# Editing an antibody Fv against a bacterial cytoplasmic protein

The target, a bacterial cytoplasmic protein: MSQHWFEVKSNEGIVEVMLGWDTPLQWYHMCIDFSIHSSEDPLYTNLAEPDPYSVTLEYLQSVLERFEITDIEIKPGTTGLYEELLKDKQLNR

The starting antibody Fv: VH: QVQLVQSGAEVKKPGASVKVSCKASGYTFFYYGMHWVRQAPGQGLEWMGYILPAVSKAKYNEKFKGKATMTSDTSASTAYMELSSLRSDDTAVYYCARDFFLYGMFPYWGQGTTVTVSS VL: DIVMTQSPSTLSASVGDRVTITCKASQSVDKNRAWYQQKPGKAPKLLISDVLGYKSGVPSRFSGSGSGTEFTLTISSLQPDDFATYFCQQFYSDPYTFGQGTKLEIK

Folding the sequences together gives this model.
């Protein structure tokens, strides 16, 4: 399972974004939460999606946009994160 | 506040089965995986696997495939683990533990369920 | 399976001592590691993880450090409440595994 961690600005303040390829479940995972961790639910989790198996990298980019997160991008030819996530899936890591 | 409350202690004979429950409260049940960890008397901790309530999928430590069956009931916010064909070396305390955003670290644990297997 | 080896297995110490417990992994676990405290008859308690810099409301005297193959839990000034068994854990690779435990006893 790959894990990429970022502390970024958002419309909810400073958050941590955690995303990657889930090897056992064969989907992309993403979680967004406050940088100071609490015991409460995250601001976003892919597990809250009606169908987590249907989630694409393009959809995850739209979630980042909902939170006004711009320090990272899941877009081809930008920060390299898109290519790394595709590679994670291709190599099943 | 997050709370995991497990079913009570069980005494079983070899060959029987047991089903341990773990009722969760204080968080959205399907946002997290529920893991099971065992501790034999005087021993360390051993990860058994997890159930992911959001998709009703379980993943097992290979050592416990065929021994343990992990399920969940989201409407009751409850995870279950059934142990089959019990042997004396299945005697242990069994913990449920909630993960942290699909990561296998455990900020919350149930109180444990003692399963004793004896003739 | 990634083998987690703790040292020492038992540690005798006095209140006010600085103690260090070491965990060695049989291969790199990156930052996907945690420390737990367990008292007799109680469930383990998550203390520290290097993922997210997690600390579960523990006193500042508890700290973790290390690399992907060797990491430590340090208690800078031991208190009476700290006498317990401590476990390291990796969650880098399936199956997740724990160290064998270190029992911290009053001297």
């Amino acid at each position: 399972m790959s894990q990429h961690w970022f502390e970024v600005k958002s419309n909810e303040g400073i958050v941590e974004v955690m995303l990657g390829w889930d090897t056992p479940l064969q989907w992309y995972h993403m979680c967004i939460d406050f940088s100071i961790h609490s015991s409460e639910d995250p601001l976003y989790t892919n597990l809250a999606e009606p169908d987590p198996y249907s989630v694409t990298l393009e959809y995850l980019q739209s979630v980042l946009e909902r939170f006004e997160i711009t320090d990272i991008e899941i877009k081809p030819g930008t920060t390299g994160l898109y290519e790394e996530l595709l590679k994670d899936k291709q190599l099943n890591r | 506040q997050v709370q995991l409350v497990q079913s009570g202690a069980e005494v079983k004979k070899p060959g029987a089965s047991v089903k341990v429950s773990c009722k969760a409260s204080g968080y959205t049940f399907f946002y997290y995986g529920m893991h099971w960890v065992r501790q034999a008397p005087g021993q360390g901790l051993e990860w058994m696997g997890y159930i992911l309530p959001a998709v009703s999928k379980a993943k097992y430590n290979e050592k416990f495939k065929g021994k343990a069956t992990m399920t969940s009931d989201t409407s009751a916010s409850t995870a279950y683990m059934e142990l089959s064909s019990l042997r004396s070396d299945d005697t242990a305390v069994y913990y449920c533990a909630r993960d942290f955003f699909l990561y296998g670290m455990f900020p919350y644990w149930g109180q444990g369920t003692t399963v004793t297997v004896s003739s | 399976d990634i083998v987690m080896t703790q040292s020492p297995s038992t540690l005798s110490a006095s209140v006010g001592d600085r103690v260090t417990i070491t965990c060695k992994a049989s291969q790199s676990v990156d930052k996907n590691r945690a420390w737990y405290q367990q008292k007799p008859g109680k469930a383990p308690k998550l203390l520290i993880s290097d993922v997210l810099g997690y600390k579960s409301g523990v006193p500042s005297r508890f700290s973790g450090s290390g690399s992907g193959t060797e990491f430590t839990l340090t208690i800078s000034s031991l208190q009476p409440d700290d006498f317990a068994t401590y476990f390291c854990q990796q969650f880098y690779s399936d199956p997740y595994t724990f160290g064998q435990g270190t029992k911290l006893e009053i001297k």

The site combines strand residues such as W5, M18 and W27, helical residues including L47, A48 and Y53, and a loop carrying the acidic pair E40 and D41. The starting Fv meets it mostly through its heavy-chain CDR loops.

Binder residues always carry a VH or VL label, and unlabelled residues belong to the target. Numbering runs sequentially along each chain. All structures and binding outcomes here are computed predictions, with no assay behind them. Each mutant is built on the running best and compared with it.

## VH G26I

Q: What happens when a CDR-H1 glycine becomes isoleucine?

A: VH G26I ranks worse than the starting design. The glycine has no consistent contact with the target, and the mutant cannot be placed reliably, so contacts offer no explanation. The loop may need a backbone shape that glycine adopts more easily than a branched residue.

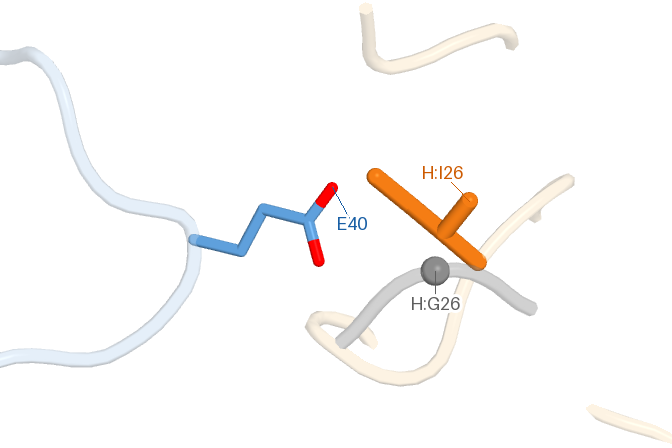
VH G26I near target E40, with the old side chain in gray, the new one in orange and target residues in blue. The close-ups each come from a single predicted structure, whose polar contacts are dashed; some don't hold up in repeat predictions, and the text doesn't count them.

## VH T28N

Q: Can asparagine stand in for threonine in CDR-H1?

A: Predicted binding is reduced with VH T28N. The threonine hydrogen-bonds to D41 through its backbone and its side chain. Asparagine is also polar but has a different reach, which may spoil that pairing, though the mutant's pose is too uncertain to tell.

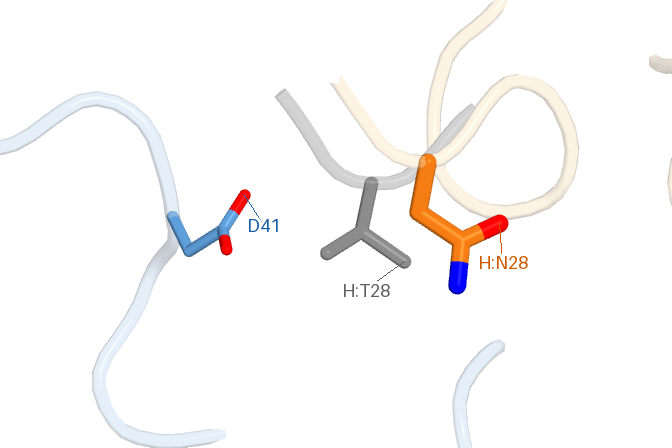
VH T28N beside target D41.

## VH Y32W

Q: How does a larger aromatic ring fare further along CDR-H1?

A: VH Y32W is predicted to be harmful. The tyrosine only grazes E40, D41, P42 and L47. Tryptophan may be too bulky for this spot, but there is no dependable model of the mutant complex to confirm it.

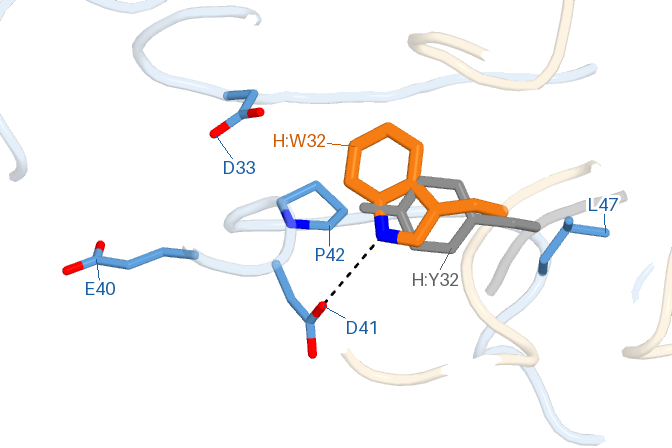
VH Y32W among target D33, E40, D41, P42 and L47.

## VH Y103L

Q: What if a CDR-H3 tyrosine becomes leucine?

A: VH Y103L ranks far better and becomes the running best. The tyrosine rests against Q3 and M18, while leucine keeps those partners and adds M1 and W5. A compact, nonpolar side chain seems to fit this largely hydrophobic patch better than a long ring with a polar tip. The gain comes even though VH F100 loses contact with H37.

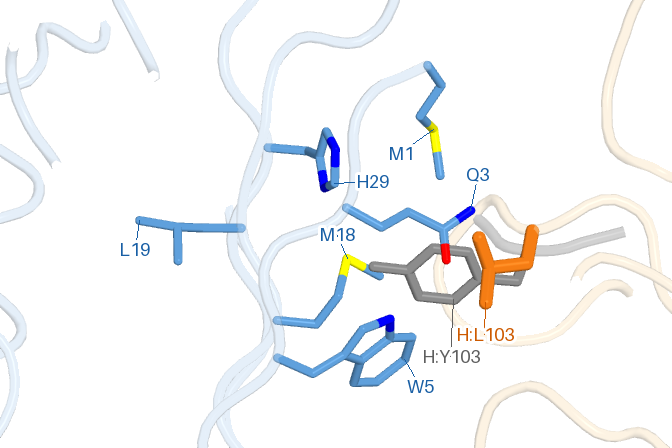
VH Y103L with target M1, Q3, W5, M18, L19 and H29.

## VH F30T

Q: What comes of trading a CDR-H1 phenylalanine for threonine?

A: Predicted binding is improved, and VH F30T is carried forward. The phenylalanine only brushes L47 and A48, and threonine just skims L47. Elsewhere, VH V55 loses its packing with Y53, as does VH F101 with D33, so the contacts do not explain the gain. Perhaps a small polar residue suits a position where a large hydrophobic ring finds little to cover.

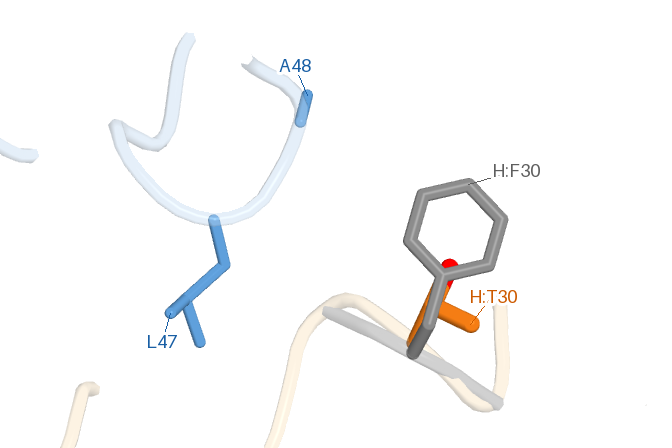
VH F30T near target L47 and A48.

## VH K57V

Q: How does valine compare with lysine in CDR-H2?

A: VH K57V ranks better and joins the running best. The lysine's hydrogen bond to Y53 gives way to glancing contact with L25 and Y53. Meanwhile, VH K59 settles against P24 and VH F101 regains D33. The benefit may therefore come from how the surrounding loops sit, more than from anything the valine touches.

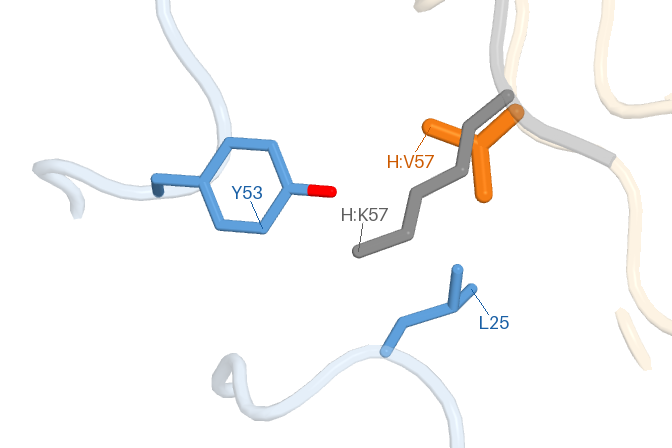
VH K57V with target L25 and Y53.

## VL L52K

Q: Does a positive charge in CDR-L2 make a difference?

A: Predicted binding is essentially unchanged with VL L52K, so the leucine stays. Leucine lies against W5 and E16, whereas lysine retains only W5. Lysine could in principle pair with acidic E16, but no such salt bridge appears in the model.

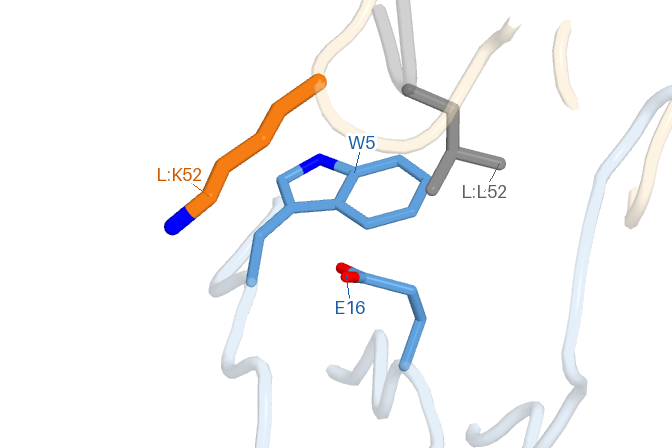
VL L52K beside target W5 and E16.

## VH L102M

Q: What does methionine do in place of a CDR-H3 leucine?

A: VH L102M is predicted to be harmless, but brings no gain and is not kept. Either side chain sits against L47, suggesting that these similarly sized hydrophobic residues do the same job. Elsewhere, VH V57 closes in on L25 while VH L103 loses M1, changes that may offset each other.

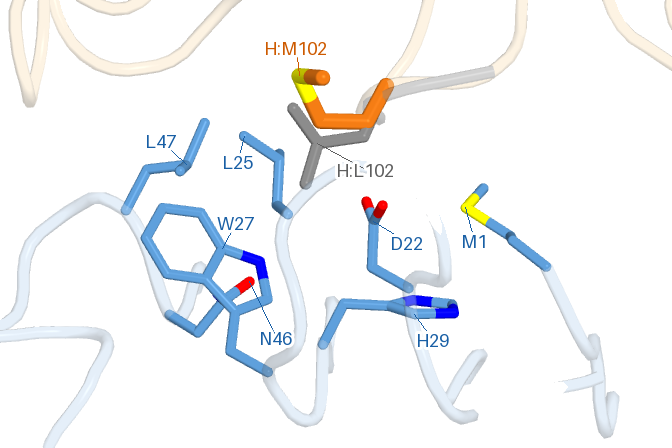
VH L102M among target M1, D22, L25, W27, H29, N46 and L47.

## VL L52N

Q: How does a neutral polar residue fare in CDR-L2?

A: VL L52N ranks about level with the running best, which stays as it is. Asparagine keeps the contact with W5 and swaps packing against E16 for a hydrogen bond to it. That bond may only repay the cost of taking polar groups out of water. Leucine, lysine and asparagine all reach W5, and all rank alike.

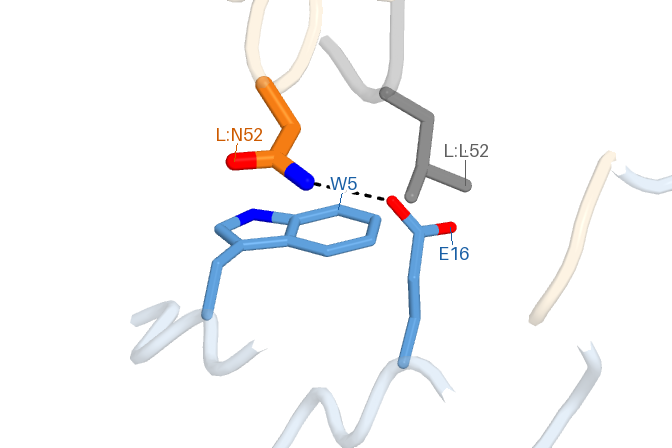
VL L52N beside target W5 and E16.

## VH Y31F

Q: Does the hydroxyl of VH Y31 in CDR-H1 matter?

A: VH Y31F leaves predicted binding about the same, and the tyrosine is retained. Phenylalanine preserves the packing against D41, T45 and A48 and also meets P42. The ring appears to do the work, with little help from the hydroxyl.

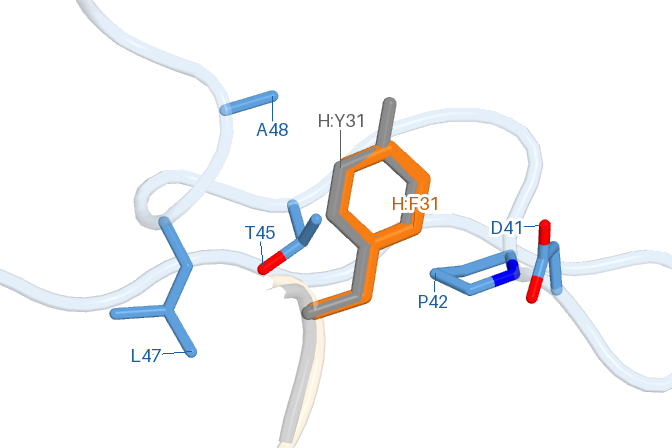
VH Y31F with target D41, P42, T45, L47 and A48.

## VH Y31M

Q: Can a flexible hydrophobic chain replace that ring?

A: VH Y31M ranks worse. Methionine keeps D41 and T45 and picks up P42, but loses A48, which tyrosine and phenylalanine both reach. Hydrophobicity alone seems insufficient here, and a broad, flat ring may be what spans the surface from the acidic loop to the helix.

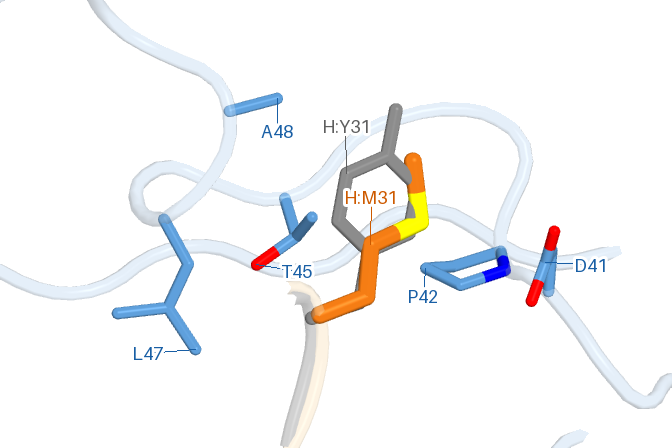
VH Y31M with target D41, P42, T45, L47 and A48.

## VH Y32E

Q: What if the neighbouring CDR-H1 tyrosine becomes glutamate?

A: VH Y32E reduces predicted binding. In the running best, this tyrosine hydrogen-bonds to the backbone of E40. Glutamate loses that bond and has only faint contact with L47, while VH L103 slips away from M1. A carboxylate cannot donate a hydrogen bond as a hydroxyl can, and its charge is probably unwelcome near E40 and D41.

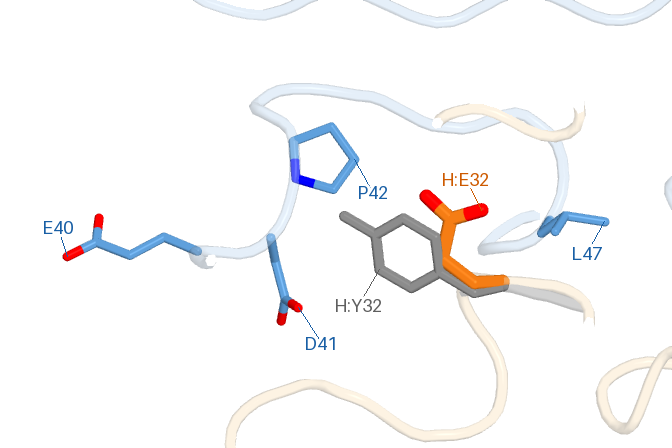
VH Y32E near target E40, D41, P42 and L47.

## VH L52F

Q: How does phenylalanine compare with leucine in CDR-H2?

A: VH L52F is predicted to be harmful. Leucine nestles among L25, W27 and L47, while phenylalanine keeps the leucines but loses W27. Both side chains are hydrophobic, so shape is the likely issue: the rigid ring may not settle where the branched chain does.

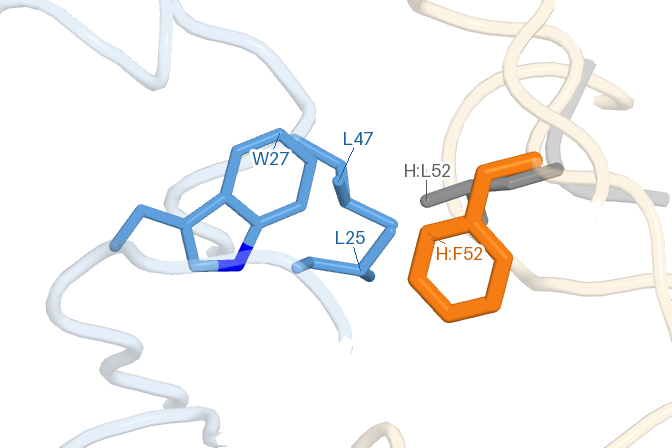
VH L52F among target L25, W27 and L47.

## VH V55L

Q: What does an extra carbon do at VH V55 in CDR-H2?

A: The VH V55L mutant ranks worse. Valine contacts W27, P52 and Y53 in the running best, but leucine holds only W27. VH A54 also loses its packing with L47, and VH K59 with P24. The longer side chain may push the loop away from the target.

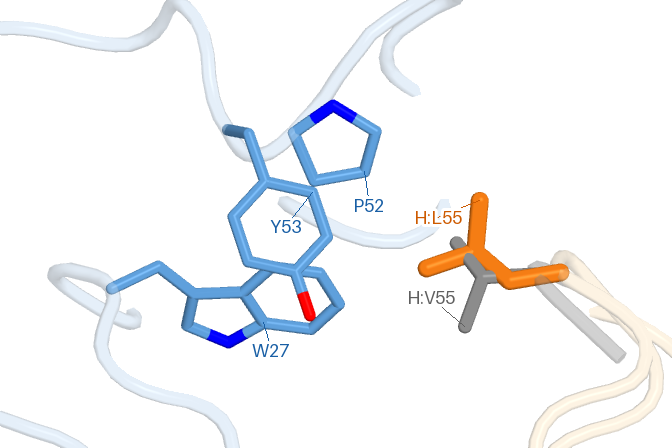
VH V55L with target W27, P52 and Y53.

## VH T28Y

Q: Can tyrosine, which also carries a hydroxyl, replace VH T28 in CDR-H1?

A: Predicted binding is reduced by VH T28Y. The backbone hydrogen bond to D41 survives, but the side chain now leans on D41 without bonding to it. A new bond from VH Y32 to D41 apparently does not compensate. Together with the asparagine mutant, this suggests that threonine's short reach puts its hydroxyl just where D41 can use it.

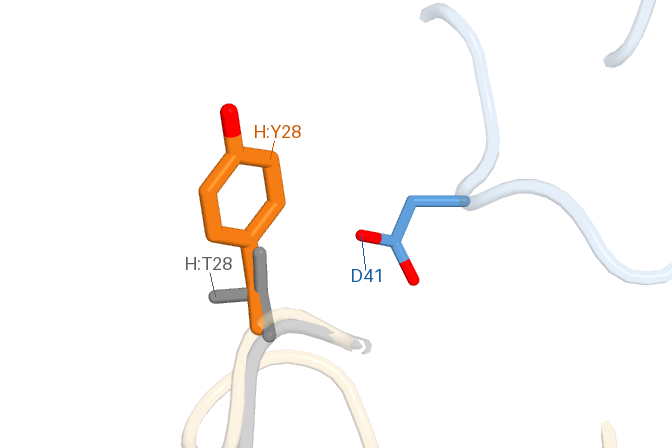
VH T28Y beside target D41.

## VH Y31E

Q: What happens with glutamate in place of VH Y31?

A: VH Y31E ranks far worse. The tyrosine's packing against D41, T45 and A48 shrinks to T45 alone, and the new carboxylate sits close to negatively charged D41. Repulsion on top of the missing ring would explain why this edit costs more than methionine does.

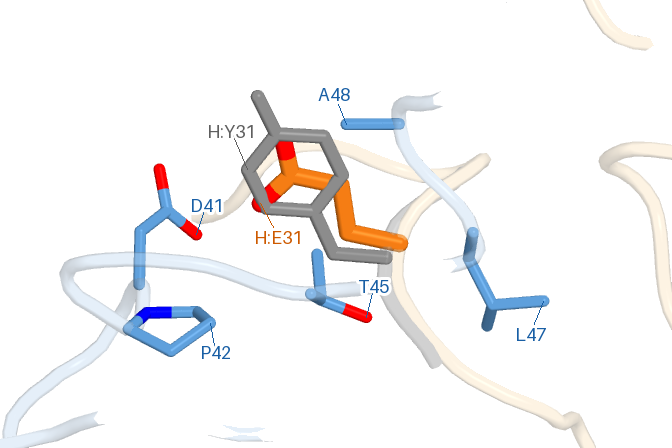
VH Y31E with target D41, P42, T45, L47 and A48.

## The final design: VH F30T, K57V and Y103L

The overall best carries VH F30T, VH K57V and VH Y103L, with VL unchanged. It ranks far better than the starting design, and its interface is predicted with confidence.

Its sequence: VH: QVQLVQSGAEVKKPGASVKVSCKASGYTFTYYGMHWVRQAPGQGLEWMGYILPAVSVAKYNEKFKGKATMTSDTSASTAYMELSSLRSDDTAVYYCARDFFLLGMFPYWGQGTTVTVSS VL: DIVMTQSPSTLSASVGDRVTITCKASQSVDKNRAWYQQKPGKAPKLLISDVLGYKSGVPSRFSGSGSGTEFTLTISSLQPDDFATYFCQQFYSDPYTFGQGTKLEIK

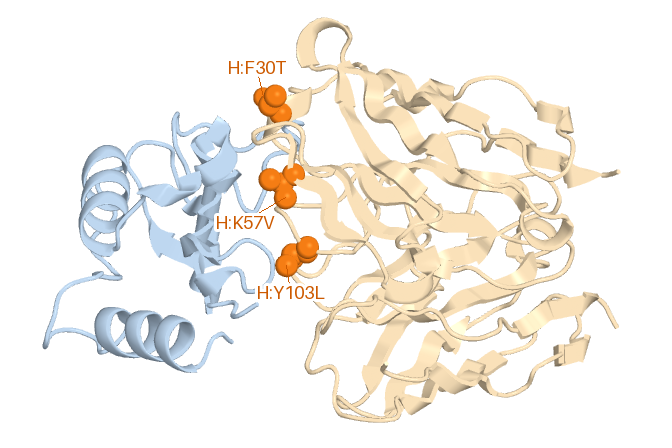
The whole final complex, with the target in pale blue, the binder in pale orange and side chains that differ from the start as orange spheres.

## What this target wants from a binder

On the hydrophobic patches, the predictions favor aliphatic side chains of well-matched size. Leucine at VH 103, against M1, Q3, W5 and M18, gives the largest gain. Around W27, leucine at VH 52 and valine at VH 55 each outrank a larger replacement. VH 102 accepts leucine or methionine against L47.

At the acidic loop, they favor threonine at VH 28 to bond with D41, tyrosine or phenylalanine at VH 31 to reach from D41 to A48, and tyrosine at VH 32 to bond with the E40 backbone.

Where direct contact is sparse, the predictions prefer glycine at VH 26, threonine at VH 30 and valine at VH 57 to the larger residues compared with them. VL 52 is tolerant, taking leucine, lysine or asparagine beside W5.

The main things to avoid, by these predictions, are extra bulk at VH 52 and VH 55, loss of the ring at VH 31, and negative charge at VH 31 or VH 32, next to the target's E40 and D41.